An aspartate on a helix of the target, Stage 0 sporulation protein A homolog from Eubacteriales, was touched by every CDR loop of the starting nanobody. It belonged to an acidic stretch bordered by hydrophobic side chains. All structures and outcomes here were computed, and none was checked by experiment.

Target: MIHIAIVEDEAFYVQQIQNYMERYRQESRREISVTVYSDGEDILDNYKGDYDIILMDIQMRFMDGMTAAKNIRKLDDAVVIMFITNMTQYAVQGYEVDALDYIIKPVEYFAFSQKLEKAVGRIRRRKRFYVTIPVEEGIQKLDVSSIYYIEARGHQAVYRTDSGAYTARAALKDLEGAMEQHGFYRCSKGYLVNMNLVEGISGGDCIIHGEKIPIGRSKKKEFMECLIRYMNMEGN

Starting nanobody: QVQLQESGGGLVQAGGSLRLSCAASGSTVSKYSVTWYRQAPGKQREWVATMNRQGYLLYASSVEGRFTLSRDNAKNTVYLQMNSLKPEDTAVYYCNLLKDGVRYWGQGTQVTVSS

Modelled complex:
């Protein structure tokens, strides 16, 4: 599923671009989700980095598209930005925000489809966060998003990941602050779980990677509040 | 009903400082984006700064480094601290709250920066 945002304040152009997008979807057979915003402030309102491509008009009522693109880049350096505009004098400024290209209005389907296909080819993976842990025979680099949970085992921490288990000399107490920034939660004395990967709750345990991980009695309320917040972010 | 009231404007010499307040009723400022705009006589309204729903602080390049957003949840108020003011900052300043696709505006507060 390719997620595309359209930021355009004129209904005529929104309709035109949506019509072209539907034709492109049918001809390319790509799965595409489209979200429309009427202003640069609107797309920035609750920006979560969920778009692969942003199609942005420059001249808009409240926040112009160049200003919006600059602020998006403060939050997201991976999204493909393309301008759709009748203002050719801004082509050089698009370089400043790492924009892929621009399309001059009035938009023709052939030009639209070619530039959109180019943008699809430039979709980049989301920025990855890594931790480096000391293991018995050296150093292991782990993608934070691949870690299901960290289990305490004596004076050691066991990292359970999609590529296997990795053991480092560490206490969960010392890891908690750093890992919390990546959506981990200390649900009990023995476990630090990745809330992004929790599948549900059963019998007072959280379910993650098909396993039951105990939730401390004093932690159950806060765990549920955190889990609901991550579930309400549906579409991540 | 959401209502916004700006305050803290006034006359100040260039290089001086002012703190604008946007006090809200009928809605909670911490749940929604709150934005400052300004409009000088004869000019288009200009975006100044936004505190978005996630708490990110976003600034126009013309004010970045000089203006700072903050919030007091107990008073349900967003502040715009304006330092190193220039005559070009002279305008009526408006706050705006974006709730469920609807923009709610205050009446504005005048800021005048003398040379």
């Amino acid at each position: 599923m390719i997620h595309i945002a359209i930021v355009e304040d004129e209904a005529f152009y929104v309709q035109q671009i949506q019509n072209y997008m539907e034709r492109y979807r049918q001809e390319s057979r790509r799965e595409i989700s489209v979200t429309v915003y009427s202003d640069g402030e609107d797309i920035l309102d609750n920006y979560k980095g969920d778009y692969d491509i942003i199609l942005m008009d420059i001249q808009m009522r409240f926040m112009d598209g160049m200003t919006a693109a600059k602020n998006i880049r403060k939050l997201d350096d991976a999204v493909v930005i393309m301008f759709i505009t009748n203002m050719t004098q801004y082509a050089v400024q698009g370089y400043e925000v790492d924009a892929l290209d621009y399309i001059i209005k009035p938009v023709e389907y052939f030009a639209f489809s070619q530039k959109l296909e180019k943008a699809v080819g430039r979709i980049r993976r989301r920025k990855r966060f890594y931790v480096t842990i000391p293991v018995e025979e050296g150093i292991q680099k782990l993608d934070v998003s691949s870690i299901y949970y960290i289990e305490a085992r004596g004076h050691q921490a066991v990292y359970r990941t999609d590529s296997g288990a990795y053991t480092a000399r560490a206490a969960l107490k010392d890891l908690e602050g750093a890992m919390e920034q990546h959506g981990f939660y200390r649900c009990s004395k023995g476990y630090l779980v990745n809330m992004n990967l929790v599948e549900g709750i059963s019998g007072g345990d959280c379910i993650i990677h098909g396993e039951k991980i105990p939730i401390g009695r004093s932690k159950k309320k806060e765990f549920m509040e955190c889990l609901i917040r991550y579930m309400n972010m549906e579409g991540n | 009903q959401v209502q916004l009231q700006e305050s803290g404007g006034g006359l100040v010499q260039a290089g001086g400082s002012l703190r604008l307040s946007c006090a809200a009723s009928g809605s909670t400022v911490s749940k929604y984006s709150v934005t400052w705009y300004r409009q000088a006589p004869g000019k288009q309204r200009e975006w100044v700064a936004t505190m978005n729903r996630q708490g990110y602080l976003l600034y126009a390049s013309s004010v970045e480094g000089r203006f700072t957003l903050s919030r007091d949840n107990a008073k349900n108020t967003v502040y715009l601290q304006m330092n190193s003011l220039k005559p070009e900052d002279t305008a009526v300043y408006y706050c705006n709250l974006l709730k469920d696709g609807v923009r709610y505006w205050g009446q504005g507060t005048q800021v005048t920066v003398s040379s």

That aspartate was target D45. Every mutation was in the nanobody, which is numbered sequentially rather than by an antibody scheme.

## Mutant 1: positions 58 and 59

The CDR2 mutations were L to I at position 58 and Y to F at position 59. L58 had rested against target L44, while Y59 grazed target N71 and K74. The modelled interaction got weaker. No reliable pose emerged, so the contacts offered no explanation.

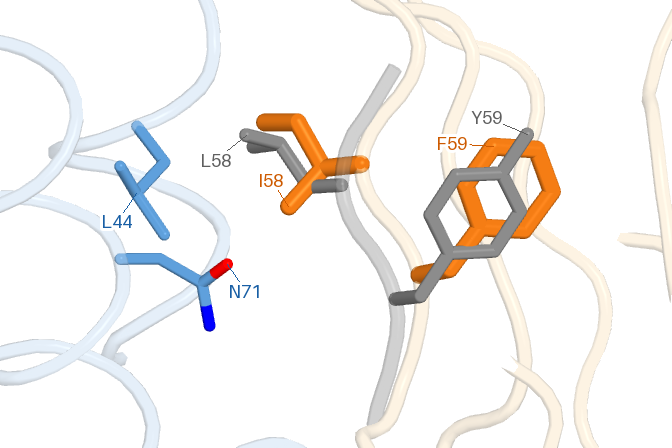
L to I at position 58 and Y to F at position 59, with old side chains gray, new ones orange, and target L44 and N71 blue. These views use one predicted model apiece and draw its polar contacts as dashes; some don't hold up in repeat predictions, and the text doesn't count them.

## Mutant 2: positions 52 and 98

N to A at position 52 accompanied L to D at position 98, in CDR3. Both old residues had touched target D45, and N52 also hydrogen-bonded to the target's L44 backbone. The predicted effect was negative, and the nanobody's placement was uncertain. Losing that hydrogen bond or bringing a carboxylate near the acidic stretch could have been responsible.

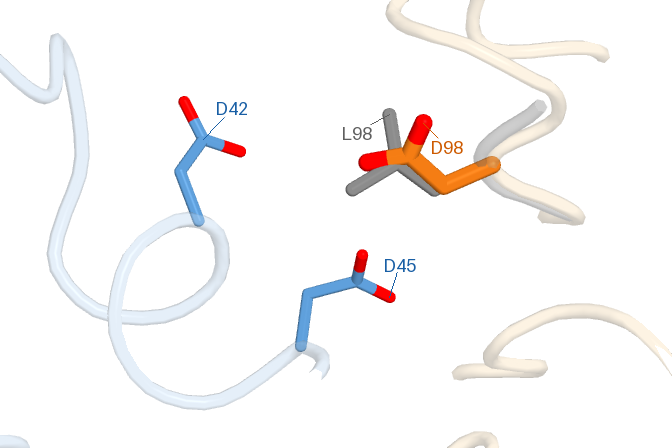
L to D at position 98, overlaid on the earlier pose beside target D42 and D45.

## Mutant 3: position 35

T to Y at position 35 replaced a CDR1 threonine that had touched and hydrogen-bonded to target E41. The mutant was predicted to bind more weakly. It gave no dependable pose, but tyrosine may have been too bulky there.

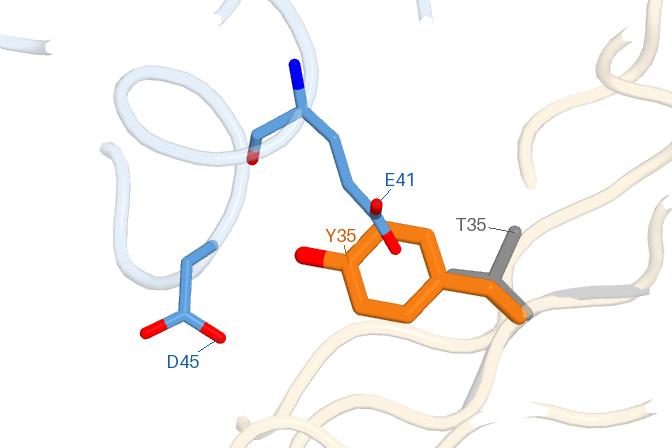
T to Y at position 35, overlaid on the earlier pose near target E41 and D45.

## Mutant 4: position 98

L to R at position 98 replaced the leucine lying against target D45. The modelled interaction got stronger, and this became the working design. R98 formed a salt bridge with target D42, suggesting that a long, positive side chain suited this acidic surface better than a hydrophobic one.

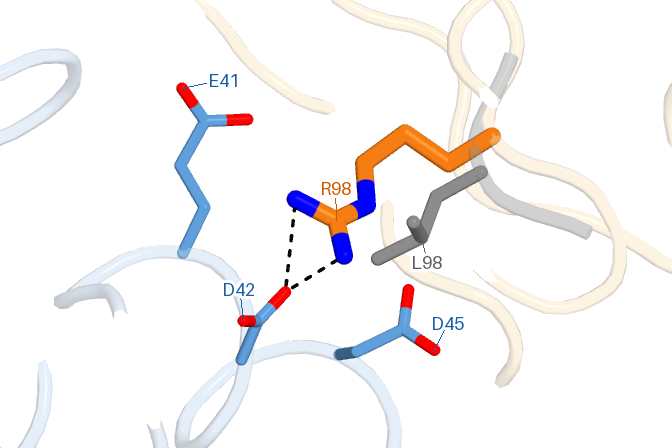
L to R at position 98, with target E41, D42 and D45.

## Mutant 5: positions 52, 56 and 59

This mutant combined N to D at position 52, Y to L at position 56 and Y to F at position 59. N52 had contacted target D45 and the L44 backbone, Y56 lay against target L75, and Y59 brushed target N71 and K74. It was far inferior by the score and could not be placed reliably. Repulsion between the new aspartate and target D45 was one possible cause.

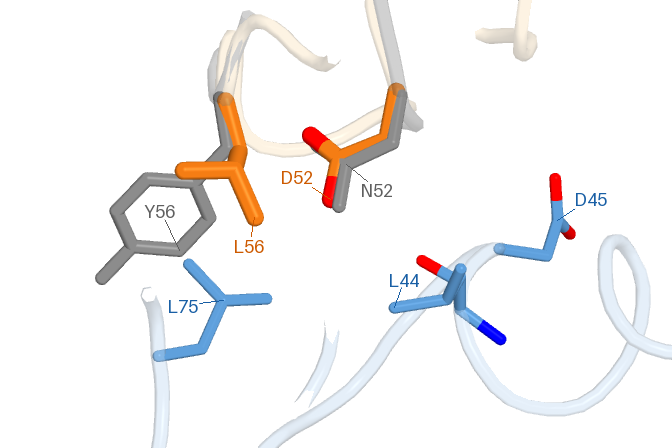
N to D at position 52 and Y to L at position 56, overlaid on the earlier pose with target L44, D45 and L75.

## Mutant 6: positions 33, 35 and 58

S to D at position 33 came with T to A at position 35 and L to D at position 58. In the working design, S33 hydrogen-bonded to target D45, T35 just reached target E41, and L58 leaned on target L44 and N71. Together they were predicted to impair binding severely, leaving no convincing pose. The aspartates plausibly put negative charge against both an acidic residue and a hydrophobic patch.

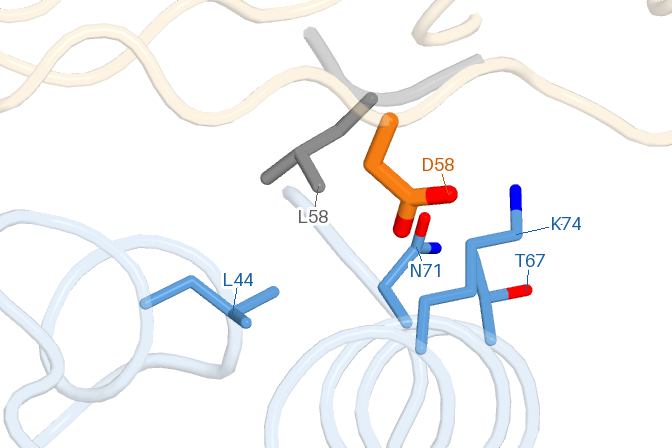
L to D at position 58, overlaid on the earlier pose among target L44, T67, N71 and K74.

## Mutant 7: positions 52, 53 and 98

The mutations were N to S at position 52, R to T at position 53 and R to Y at position 98. N52 had bonded to the target's L44 backbone, R53 held target D45 through a salt bridge and a backbone hydrogen bond, and R98 paired with target D42. The predicted effect was strongly negative. The pose was unresolved, though removing both positive charges probably contributed.

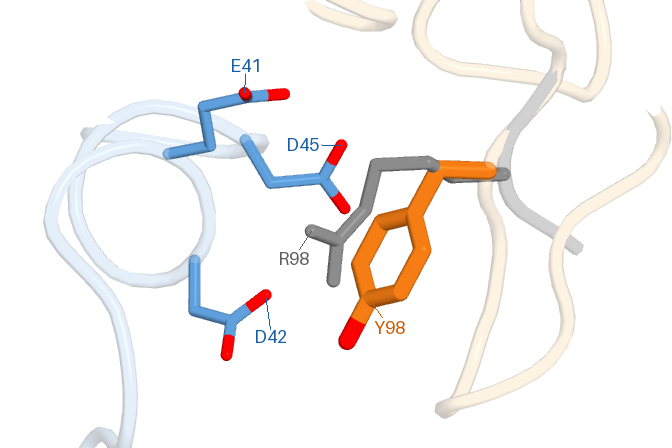
R to Y at position 98, overlaid on the earlier pose with target E41, D42 and D45.

## Mutant 8: positions 33, 56 and 58

S to A at position 33 joined Y to S at position 56 and L to V at position 58. S33 had hydrogen-bonded to target D45, Y56 met target L75, and L58 met target L44 and N71. The modelled interaction got much weaker, with no trustworthy pose. Shrinking all three side chains may have cost both hydrogen bonding and hydrophobic contact.

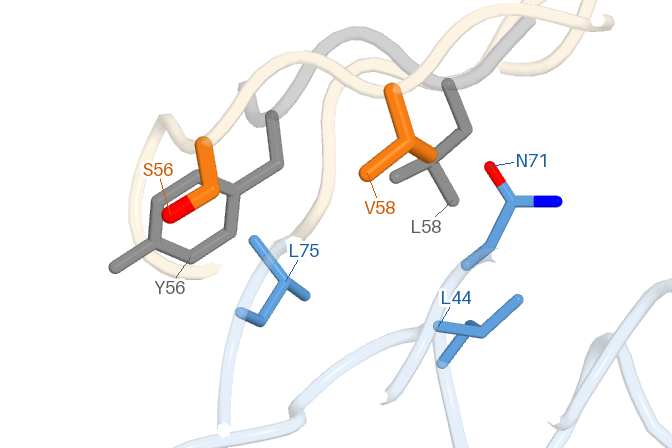
L to V at position 58 and Y to S at position 56, with target L44, N71 and L75.

## Mutant 9: positions 54 and 56

Q to K at position 54 was paired with Y to S at position 56. Q54 had touched target N46 and hydrogen-bonded to the target's Y47 backbone, while Y56 rested on target L75. This mutant was inferior by the score. K54 kept the glutamine's contacts and binder W47 gained contact with target N71, but S56 scarcely reached L75, which may explain the decline.

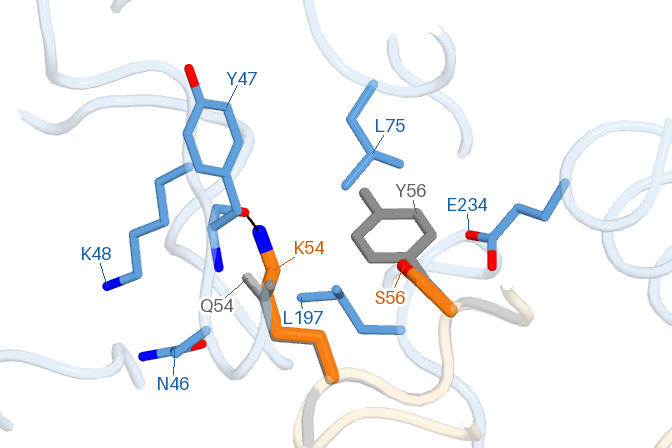
Q to K at position 54 and Y to S at position 56 near target N46, Y47, K48 and L75, with the old binder overlaid on the new pose.

## Mutant 10: positions 58 and 59

L to F at position 58 came with Y to F at position 59. L58 had contacted target L44 and N71, and Y59 skimmed target N71 and K74. Predicted to bind more tightly, this mutant became the working design. F58 kept the leucine's partners and added target L75, whereas F59 only grazed K74. Broader hydrophobic coverage by F58 was the likely reason, although neither mutation was tried alone.

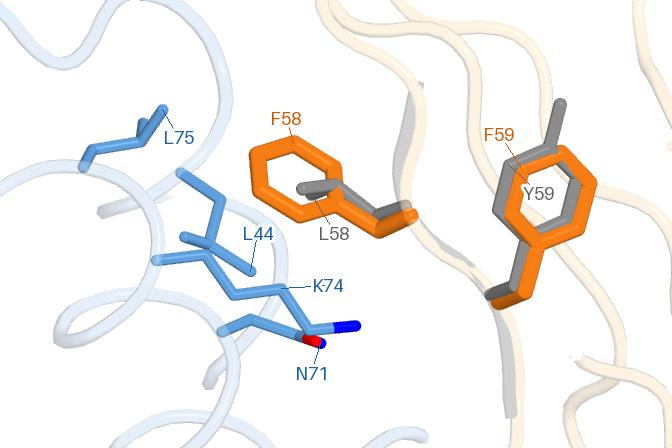
L to F at position 58 and Y to F at position 59 near target L44, N71, K74 and L75, with the old binder overlaid on the new pose.

## Mutant 11: positions 32, 56 and 59

Y to N at position 32 and Y to N at position 56 accompanied a reversion, F to Y at position 59. Y32 had no lasting target contact, Y56 lay on target L75, and F59 brushed target K74. The predicted effect was positive, and all three mutations were carried forward. N56 still touched L75 and the other two positions gained no partners, so the contacts did not explain the improvement.

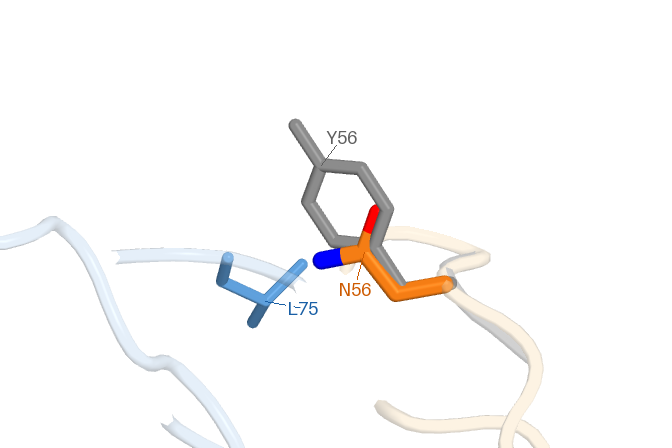
Y to N at position 56, beside target L75.

## Mutant 12: positions 31, 53 and 100

This mutant carried K to I at position 31, R to K at position 53 and D to G at position 100. Of the old residues, only R53 had steadily engaged the target, at D45. Predicted binding was essentially unchanged, so the working design stayed. K53 preserved the salt bridge and backbone hydrogen bond, suggesting that lysine could stand in for arginine. Binder R98 gained salt bridges to target E41 and D45 but lost its bridge to D39 and its packing against D42.

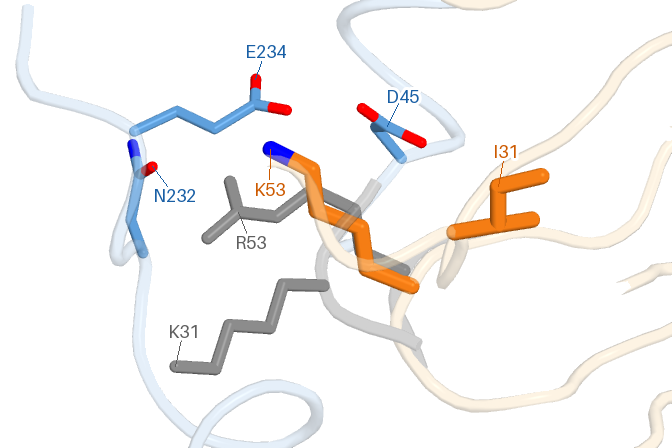
R to K at position 53 and K to I at position 31 with target D45, N232 and E234, the old binder overlaid on the new pose.

## Mutant 13: position 28

T to I at position 28 altered a CDR1 residue with no persistent target contact. The predicted effect was about neutral, and the mutation was not kept. I28 found no partner either, probably because it lay outside the interface.

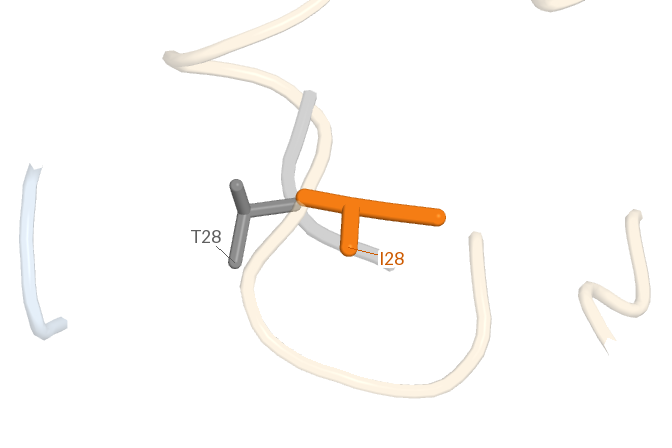
T to I at position 28, with the old binder overlaid on the new pose and no target residue near enough to draw.

## Mutant 14: positions 31, 53 and 103

K to I at position 31 and R to K at position 53 returned alongside R to I at position 103. K31 had no steady partner and R53 held target D45, while R103 in CDR3 formed salt bridges with target D39 and E41 and touched F62. The combination was predicted to improve binding and became the working design.

Neither isoleucine made lasting contact, and the pose shifted. K53 kept D45 and added target N46, while binder R98 settled against target E41 and D45. Binder T35 lost its hydrogen bond to E41, and Q54 lost its packing with N46 and its bond to the target's Y47 backbone. Because the other two mutations had appeared in the neutral mutant 12, position 103 was the likeliest cause, perhaps by letting R98 sit closer to the acidic stretch.

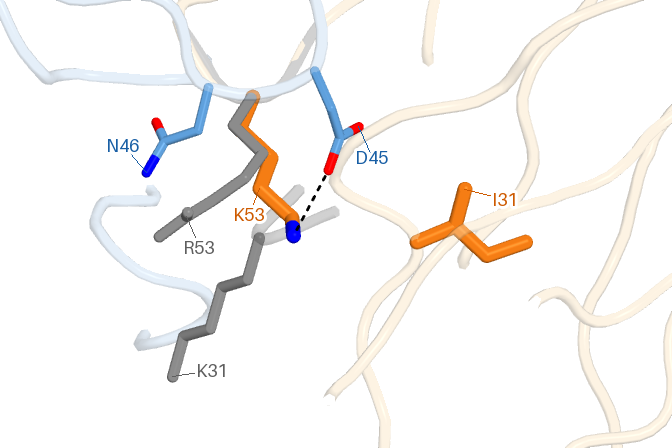
R to K at position 53 and K to I at position 31 with target D45 and N46, the old binder overlaid on the new pose.

## Mutant 15: position 98

R to N at position 98 replaced an arginine that had formed salt bridges with target D39 and D42 and lain against E41, D42 and D45. The mutant was predicted to bind far more weakly and was set aside. No reliable pose emerged, and asparagine presumably lacked the charge and reach to engage those carboxylates.

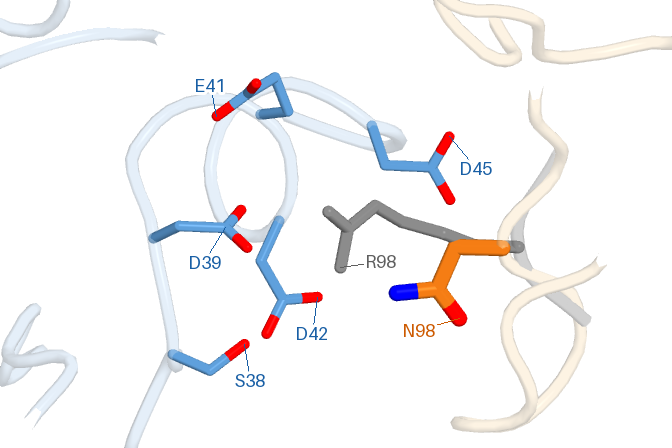
R to N at position 98, overlaid on the earlier pose with target S38, D39, E41, D42 and D45.

## What the predictions favored

Mutant 14 was the best design overall, far superior to the start by the score and with a confidently modelled interface. It differed from the start by carrying I31, N32, K53, N56, F58, R98 and I103.

Final nanobody: QVQLQESGGGLVQAGGSLRLSCAASGSTVSINSVTWYRQAPGKQREWVATMNKQGNLFYASSVEGRFTLSRDNAKNTVYLQMNSLKPEDTAVYYCNLRKDGVIYWGQGTQVTVSS

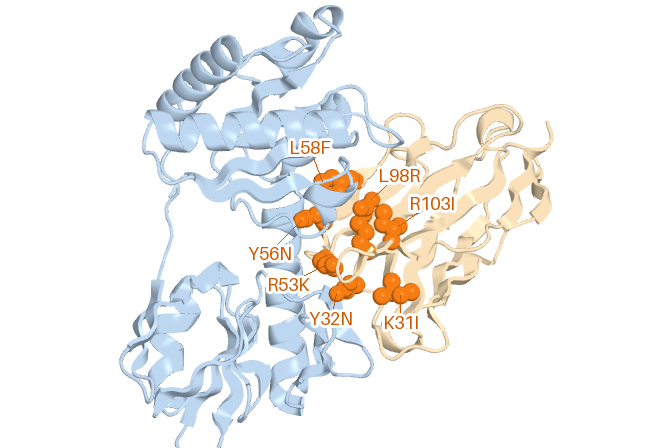
The final complex, with the target pale blue, the binder pale orange and side chains that differ from the start as orange spheres.

The predictions favored well-placed positive charge: arginine at position 98 facing target D39 and D42, and lysine or arginine at position 53 facing target D45. The arginine at position 103 was dispensable despite its salt bridges. Target L44 and L75 appeared to suit phenylalanine at position 58, with a side chain at position 56 long enough to reach L75.

The best model also kept the hydrogen bonds from binder S33 and N52 to target D45 and the L44 backbone. Framework Y37, R45 and W47, never mutated, together covered target E41, F62, M63 and T67.

The predictions disfavored losing R98 or placing a bulky tyrosine at position 35. On the weaker evidence of combined mutations, they also argued against acidic residues at positions 33, 52, 58 and 98, and against shrinking position 56 to serine or position 58 to valine.